User: Here is a minibinder for an Lsr2 family protein from Actinomycetes. How does it sit?

Target: MARKEIKTYIVTDDFTGEEIPEDEAVSINFSYGGQAFEIDLSKKNAAKLDDLIAPYIDKARRVRSSSPAPARRSSSASKKHDLDAVRTWARANGHTVSDRGRVAQTILDAYEKAN

Starting design: SSRYTMMFLTIVYSRRLAEEAADAFRDAIEDELADADDLEMEVLVINLGGDDEDGIFLIYIRAEFEADGDDARELKRDARDAYNAVVARVARRQ

Predicted complex (target, then binder):
């Protein structure tokens, strides 16, 4: 009898101790006293936070989406490969770029103009 | 791929700082999640109580995106690190 091992990530709801699949957890990142904290909650328990906020939403000032007028970068077409293409192009054109993370806006603008 | 959710919750005590910090948080988090598919972000500044200028303000950010599991873990770590950096800057202004 053959047995195949499948590596899966299970996280724990930090409020209840419940084990949950990583993609069914909500990552809660918050600050208190100038320090940052992180907990994982099930979607059910995270919804309780939304329930606490719901009465205030009608009174909230909504911050506009970050780019009220910018050309929306093709987020549905923005795959990992697009940033790799940007980095490859940037290096070929004499720019210094990191292997991962953010690419400077000046480099992104130059890439879009040339491509 | 799967759909992931992150929430970022920050308390500040000034309306002006809340508005400036919300922009900084949004930009920092959005930049790190730019590789994700179907990124959706909601950013709210909520007065929880007190004066309209010097009260208790919640900066509420919800980000949802699609990614493969290994990519998702990297994206979440990077977004968390970006959030934490802004937390430190905001704390120095309070």
């Amino acid at each position: 009898m053959a047995r195949k091992e499948i590596k899966t990530y299970i996280v724990t709801d930090d409020f209840t101790g419940e084990e949950i699949p990583e993609d069914e957890a909500v990552s809660i990142n918050f600050s208190y006293g100038g320090q940052a904290f992180e907990i994982d909650l099930s979607k059910k328990n995270a919804a309780k936070l939304d329930d606490l906020i719901a009465p205030y939403i009608d009174k909230a000032r909504r911050v506009r989406s970050s780019s009220p007028a910018p050309a929306r970068r093709s987020s549905s077409a923005s795959k990992k490969h697009d940033l790799d293409a940007v980095r490859t192009w940037a290096r070929a054109n004499g720019h210094t770029v990191s292997d991962r993370g953010r690419v400077a806006q000046t480099i992104l603008d130059a890439y879009e103009k040339a491509n | 791929s799967s759909r992931y959710t992150m929430m970022f919750l920050t308390i500040v005590y000034s309306r002006r700082l809340a508005e400036e910090a919300a922009d900084a948080f949004r930009d920092a988090i959005e930049d790190e999640l730019a590789d994700a598919d179907d990124l959706e972000m909601e950013v709210l500044v909520i007065n929880l109580g007190g004066d309209d200028e010097d009260g208790i303000f919640l900066i509420y950010i919800r980000a949802e995106f699609e990614a493969d599991g290994d990519d998702a873990r990297e994206l979440k770590r990077d977004a968390r690190d970006a959030y934490n950096a802004v937390v430190a800057r905001v704390a120095r202004r309070q």

Advisor: The structures and binding outcomes here are all computed, not measured. The binder's first strand pairs with the target's backbone at S27, N29 and S31. Its other strands meet target D50, I53, Y56, R62 and V63, while its second helix forms salt bridges with target E22 and E38. The best design so far serves as the parent sequence for each mutant.

User: What's R73D/R77Y/V87F likely to do to binding?

Advisor: Likely diminish it. No reliable pose emerges. Binder R73 pairs with target E22, which an aspartate could repel, and F87 adds bulk where valine meets target S31. R77 has no steady contact to lose. The mutations' separate effects are unknown.

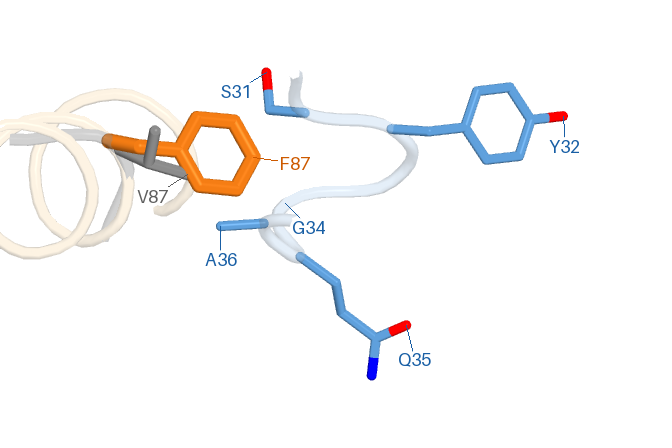
V87F overlaid on the parent's pose near target S31, G34 and A36, with the old side chain gray, the new one orange and target residues blue. Each close-up shows one of several predicted models, with close polar atoms joined by dashes; the discussion ignores those that don't recur across predictions.

User: Is Y60S/R62L a help, a hindrance, or neither?

Advisor: Neither, by prediction. The binder's third strand gives up both polar links to target D50 and Y60's packing against target I53. The pose shifts and binder D70 pairs with target K7, which may compensate.

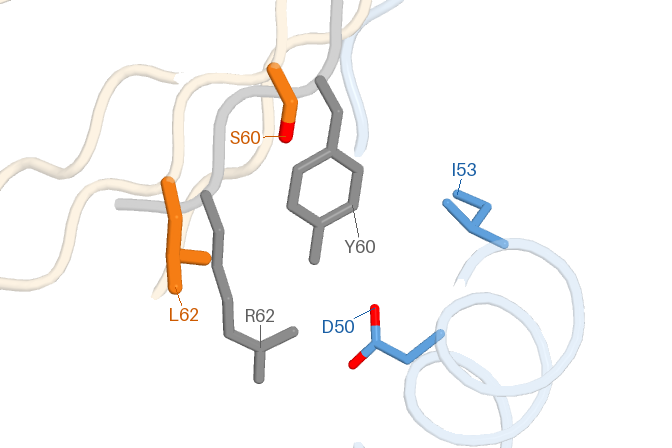
Y60S/R62L with target D50 and I53.

User: Any binding penalty from D35E/R73Q?

Advisor: None predicted, and no bonus either. Binder Q73 still rests on target Y9 and replaces the salt bridge to target E22 with a hydrogen bond, so the charge seems dispensable. In a binder loop, E35 merely grazes target L83.

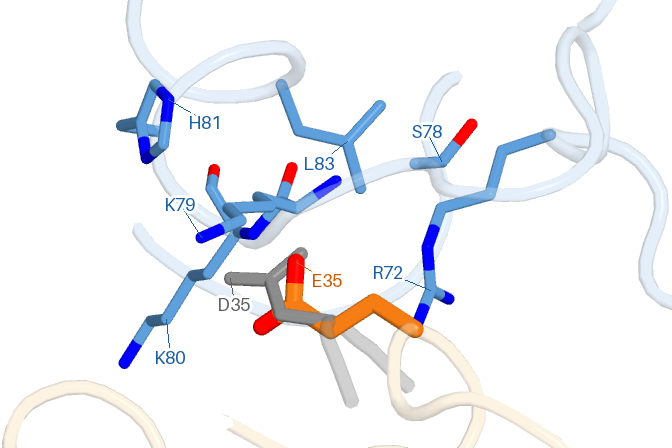
D35E near target R72, H81 and L83.

User: Suppose I introduce L44D/R73Q/V87I. What happens?

Advisor: Predicted binding decreases, and the pose becomes uncertain. R73Q is tolerated in the previous mutant, so suspicion falls on the others. L44D puts a charge where leucine packs against target R62, and V87I enlarges the side chain facing target S31.

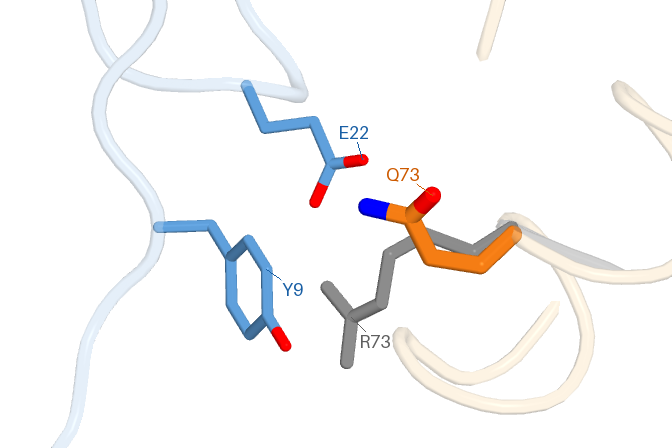
R73Q overlaid on the parent's pose, with target Y9 and E22.

User: Is L9Y/I46Y neutral as far as binding goes?

Advisor: Yes, neutral in the prediction. Binder Y9 keeps its backbone pairing and adds packing against target I28 and I53. Binder Y46 trades target Y56 for I57, A60 and R62. The pose shifts and binder R62 loses its salt bridge to target D50, perhaps offsetting the new packing.

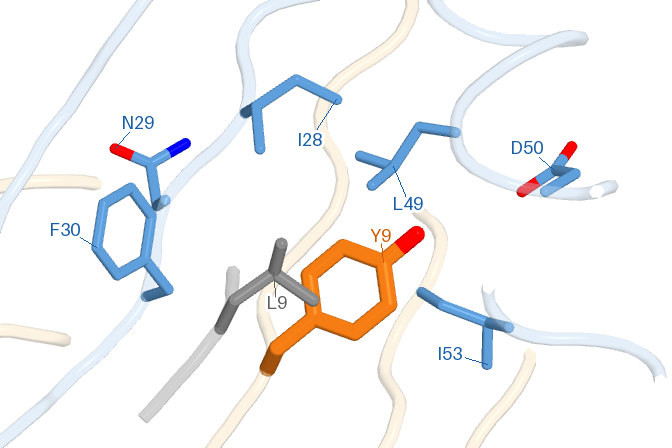
L9Y with target I28, N29 and I53.

User: Should A22S/R62M go into the affinity-maturation round?

Advisor: Optional; predicted binding seems unaffected. Binder M62 only brushes target D50, again suggesting that the salt bridge there is expendable. On the binder's first helix, S22 just reaches target R64, and neighboring D23 gains a salt bridge to it.

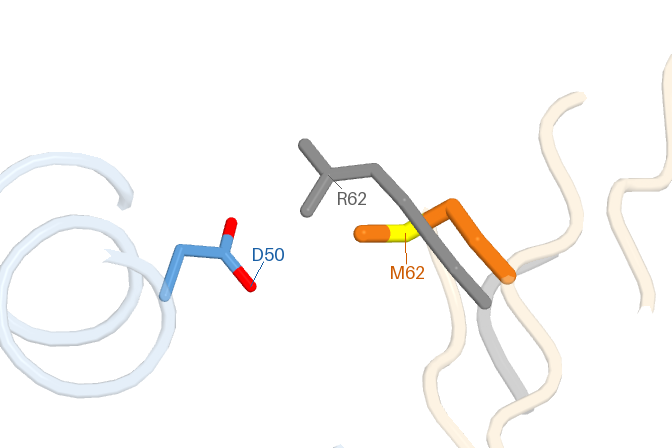
R62M beside target D50.

User: What's E19L/G69A likely to do?

Advisor: Likely enhance binding, so this becomes the parent sequence. In the binder's second helix, A69 packs against target K7 and Y9 where glycine makes no steady contact, and D70 gains a salt bridge to K7. Alanine also suits helices better than glycine. Binder position 19 has no steady contact either way, though its contribution can't be excluded.

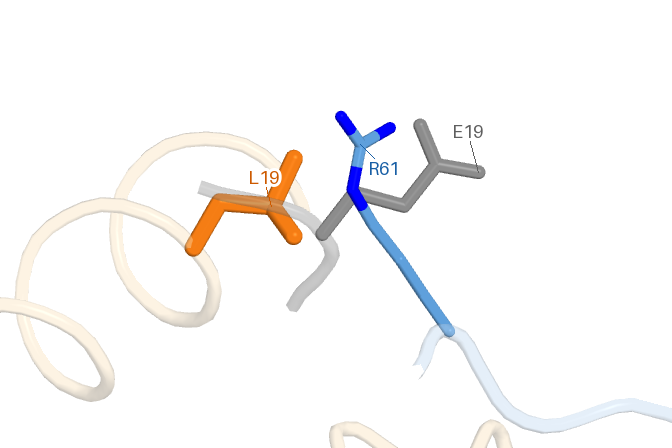
E19L near target R61.

User: Your verdict on F8D/R26W: help, hindrance, or neither?

Advisor: Neither, as modelled. Binder D8 stays against target N29 and adds a hydrogen bond, while binder M7 loses one to N29. Binder W26 lies along target R64, S65 and S66, which arginine hardly reaches. Binder D27 and M41 also gain links to target R64 and S66, yet there is no net benefit.

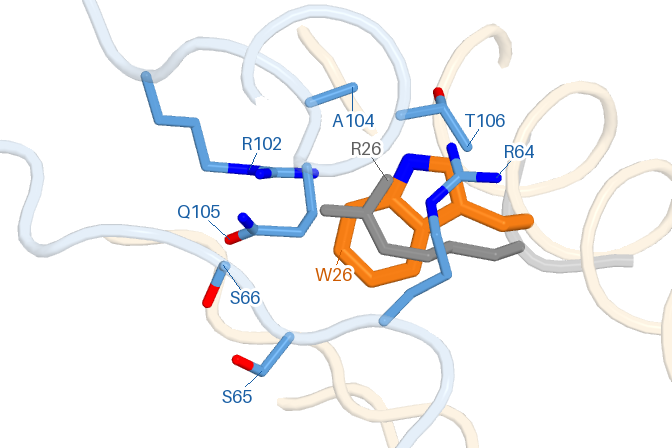
R26W with target R64, S65 and S66.

User: Any penalty from R62Y/A91M?

Advisor: Yes, a predicted penalty. Binder M91 makes fuller contact with target G34, but Y62 abandons target D50, and binder I46 and L58 come off target Y56 and I53. Other mutants tolerate losing that salt bridge, so the lost hydrophobic packing is a likelier cause.

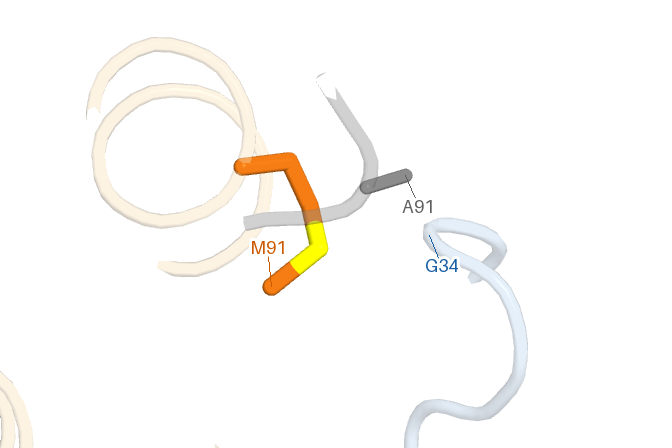
A91M beside target G34.

User: If I introduce M6V/A69M, what happens?

Advisor: Binding is expected to decrease. The shorter binder V6 scarcely reaches target S27, and M69 keeps target Y9 but loses K7. Binder Y4 and R80 also lose packing against target E22 and E38. Methionine may be too large at 69, though M6V could equally be responsible.

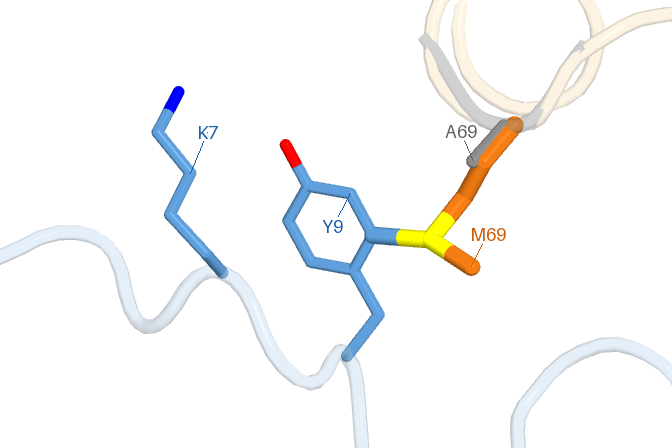
A69M with target K7 and Y9, the old binder overlaid on the new pose.

User: Is D38R/E40L a neutral change?

Advisor: Yes, it's predicted to be neutral. Both sit on the binder's second strand. R38 only skims target A71, and position 40 swaps packing on target P68 for a glancing contact with S67. Such peripheral contacts probably count for little.

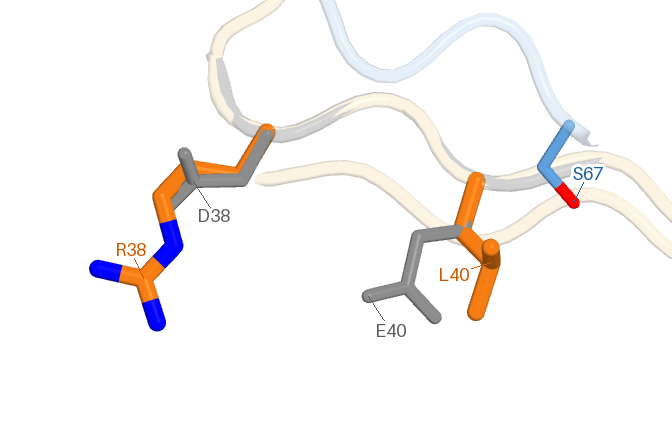
D38R/E40L near target S67, the old binder overlaid on the new pose.

User: Should Y4M/Y83W go into affinity maturation?

Advisor: No; it seems to undermine predicted binding. Binder W83 extends its packing from target N29 and F30 to S31 and A36, but M4 keeps only target D23, losing E22. Binder L58 and N84 also leave target I53 and A36. The larger ring may displace its neighbors, or the loss of Y4 may be the cost.

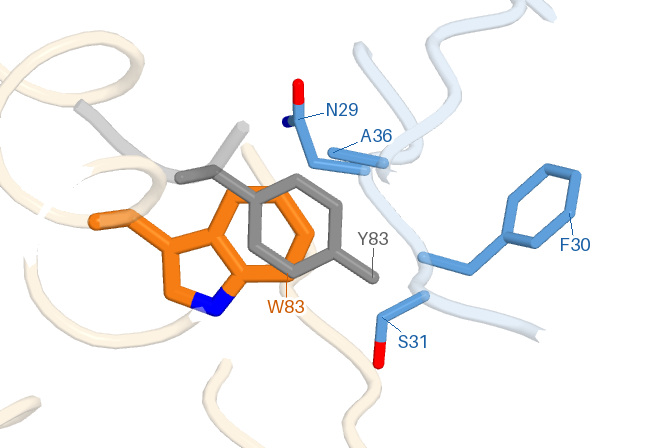
Y83W with target N29, F30, S31 and A36.

User: What's I46T/D70E likely to do?

Advisor: Likely diminish binding severely. The smaller, polar binder T46 leaves target Y56 for A60 and the R61 backbone. E70 keeps the charge but loses both the salt bridge to target K7 and the hydrogen bond to target Y9. The pose shifts, pulling binder L48 and L58 off target Y56 and I53, and new backbone bonds to target R61 apparently can't compensate.

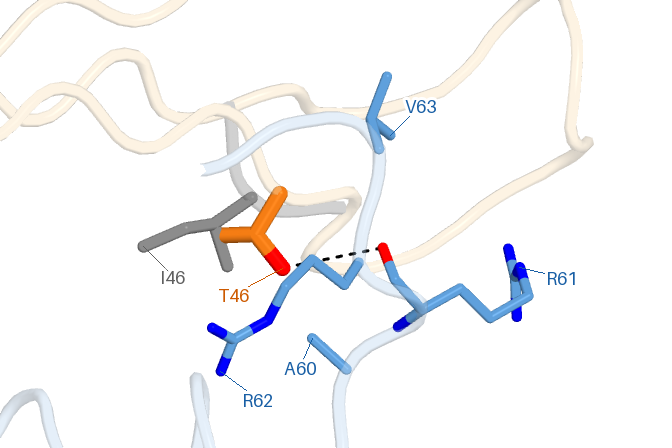
I46T with target A60, R61 and R62, the old binder overlaid on the new pose.

User: Would S1D/M6Y help, hinder, or do neither?

Advisor: It's a predicted hindrance. Binder position 1 makes no steady contact, and Y6 packs on target S27 as methionine does. Nearby, binder R80 shifts its packing from target E38 to N29, N84 leaves target A36, and M7 loses a hydrogen bond to N29. The ring may disturb how the second helix sits.

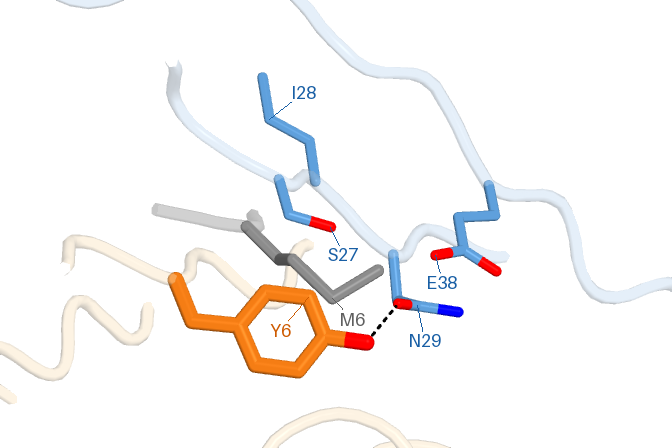
M6Y with target S27, N29 and E38.

User: Any binding penalty from R15N/N84F?

Advisor: None expected, nor any bonus. Binder N15 gains a hydrogen bond to target R61, while F84 rests on target A36 just as asparagine does. The extra hydrophobic bulk seems to find nothing more to grip.

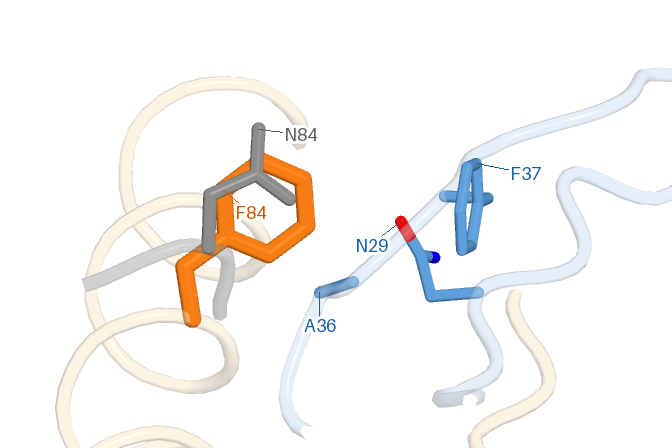
N84F near target N29, A36 and F37.

User: Say I introduce M7W/R26A. What happens?

Advisor: Predicted binding increases, making this the parent sequence. Binder W7 keeps the strand pairing and the packing on target V26 and I28, and its broad ring also reaches target A46, L49 and D50. Binder A26 settles against target R64, removing a like charge, while D27, M41 and V43 gain links to target R64 and S66. Some of those links also appear in the neutral F8D/R26W mutant, which hints at W7 without isolating it.

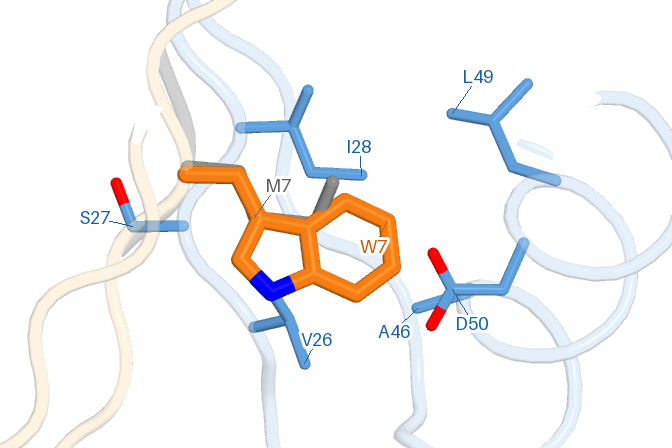
M7W with target V26, I28, A46, L49 and D50.

User: Is D23E/D38Y/E42D neutral for binding?

Advisor: No, it's predicted to be beneficial, and the parent sequence takes all three mutations. The longer binder E23 keeps its salt bridge to target R64 and adds packing on V63. The shorter binder D42 keeps its bridge to target R62 and adds a hydrogen bond to the S66 backbone. Binder Y38 has no steady contact. Better-fitting acids are a plausible explanation.

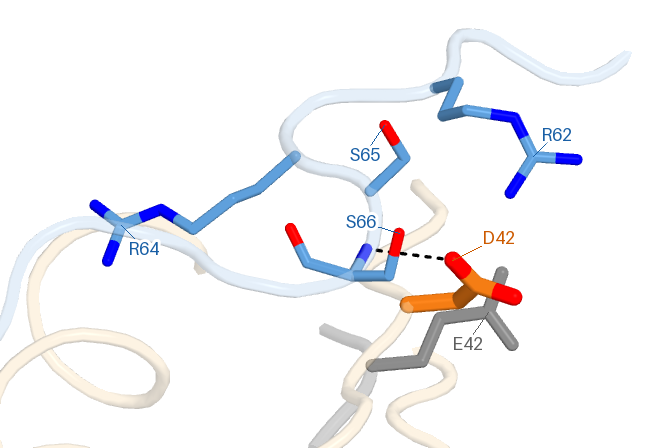
E42D with target R62, R64 and S66.

User: Should L44R/D70N go into the maturation round?

Advisor: No; predicted binding suffers badly. Binder R44 still touches target I57 and hydrogen-bonds to its backbone, but brings positive charge close to target R62. The uncharged binder N70 loses target K7 and Y9, and binder L58 slips off target I53. Both mutants that replace D70 fare very poorly, though each carries another suspect mutation.

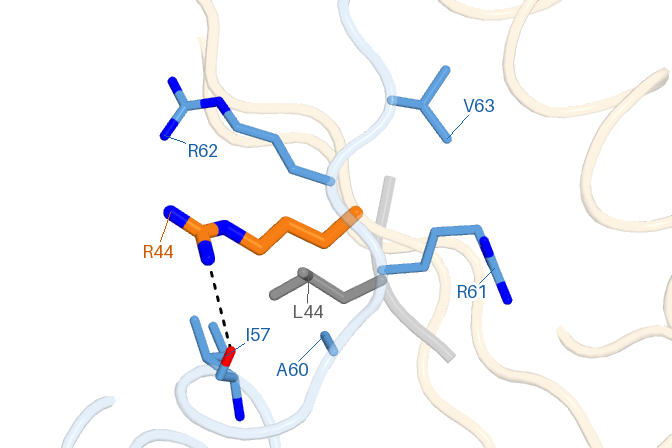
L44R with target I57, A60 and R62.

User: What's L58A/R80Q likely to do?

Advisor: Likely diminish binding. Binder A58 is too short to reach target I53. Binder Q80 gains packing on target N29 but exchanges the salt bridge to target E38 for a hydrogen bond, and W7 loses a hydrogen bond to N29. Either mutation could be responsible, and the parent sequence stands.

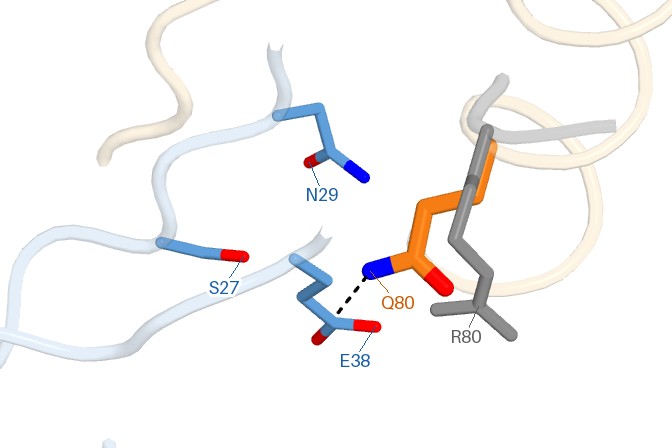
R80Q with target S27, N29 and E38.

User: Which design comes out best, and what does this target want?

Advisor: The best carries M7W/E19L/D23E/R26A/D38Y/E42D/G69A. It has a confident modelled interface and is predicted to bind far better than the start.

Final design: SSRYTMWFLTIVYSRRLALEAAEAFADAIEDELADADYLEMDVLVINLGGDDEDGIFLIYIRAEFEADADDARELKRDARDAYNAVVARVARRQ

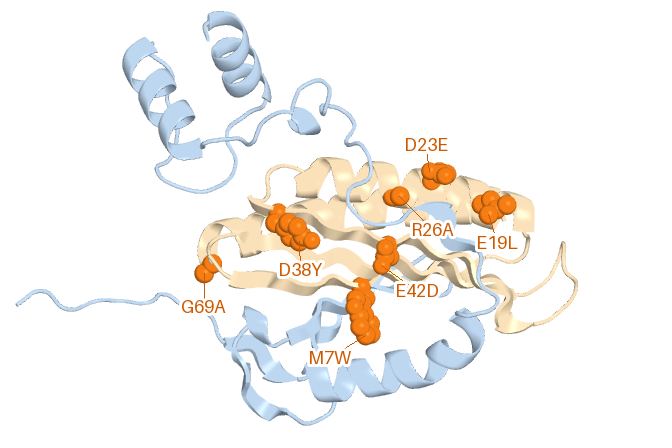
The final complex, with the target pale blue, the binder pale orange and side chains that differ from the start as orange spheres.

The predictions favor backbone pairing along both target S27 to S31 and target R61 to S66. They favor a large aromatic at binder position 7, reaching target V26, I28 and L49, and hydrophobic side chains at binder 44, 46, 48 and 58, covering target I53, Y56 and I57.

Acids at binder 23, 27 and 42 suit target R62 and R64, with alanine at binder 26 alongside. Target K7 and Y9 are best served by a small residue at binder 69 and aspartate at 70. Binder R62 and the charge on R73 appear replaceable.

The predictions argue against a charge at binder 44, an acid at 73, replacing D70, or shrinking I46 or L58. Mutants that change binder M6, Y4 and Y83, V87, or R80 also fare worse. Since mutations come in groups, these preferences are inferences, but a recurring warning is that new contacts seldom make up for lost packing on target I53 and Y56.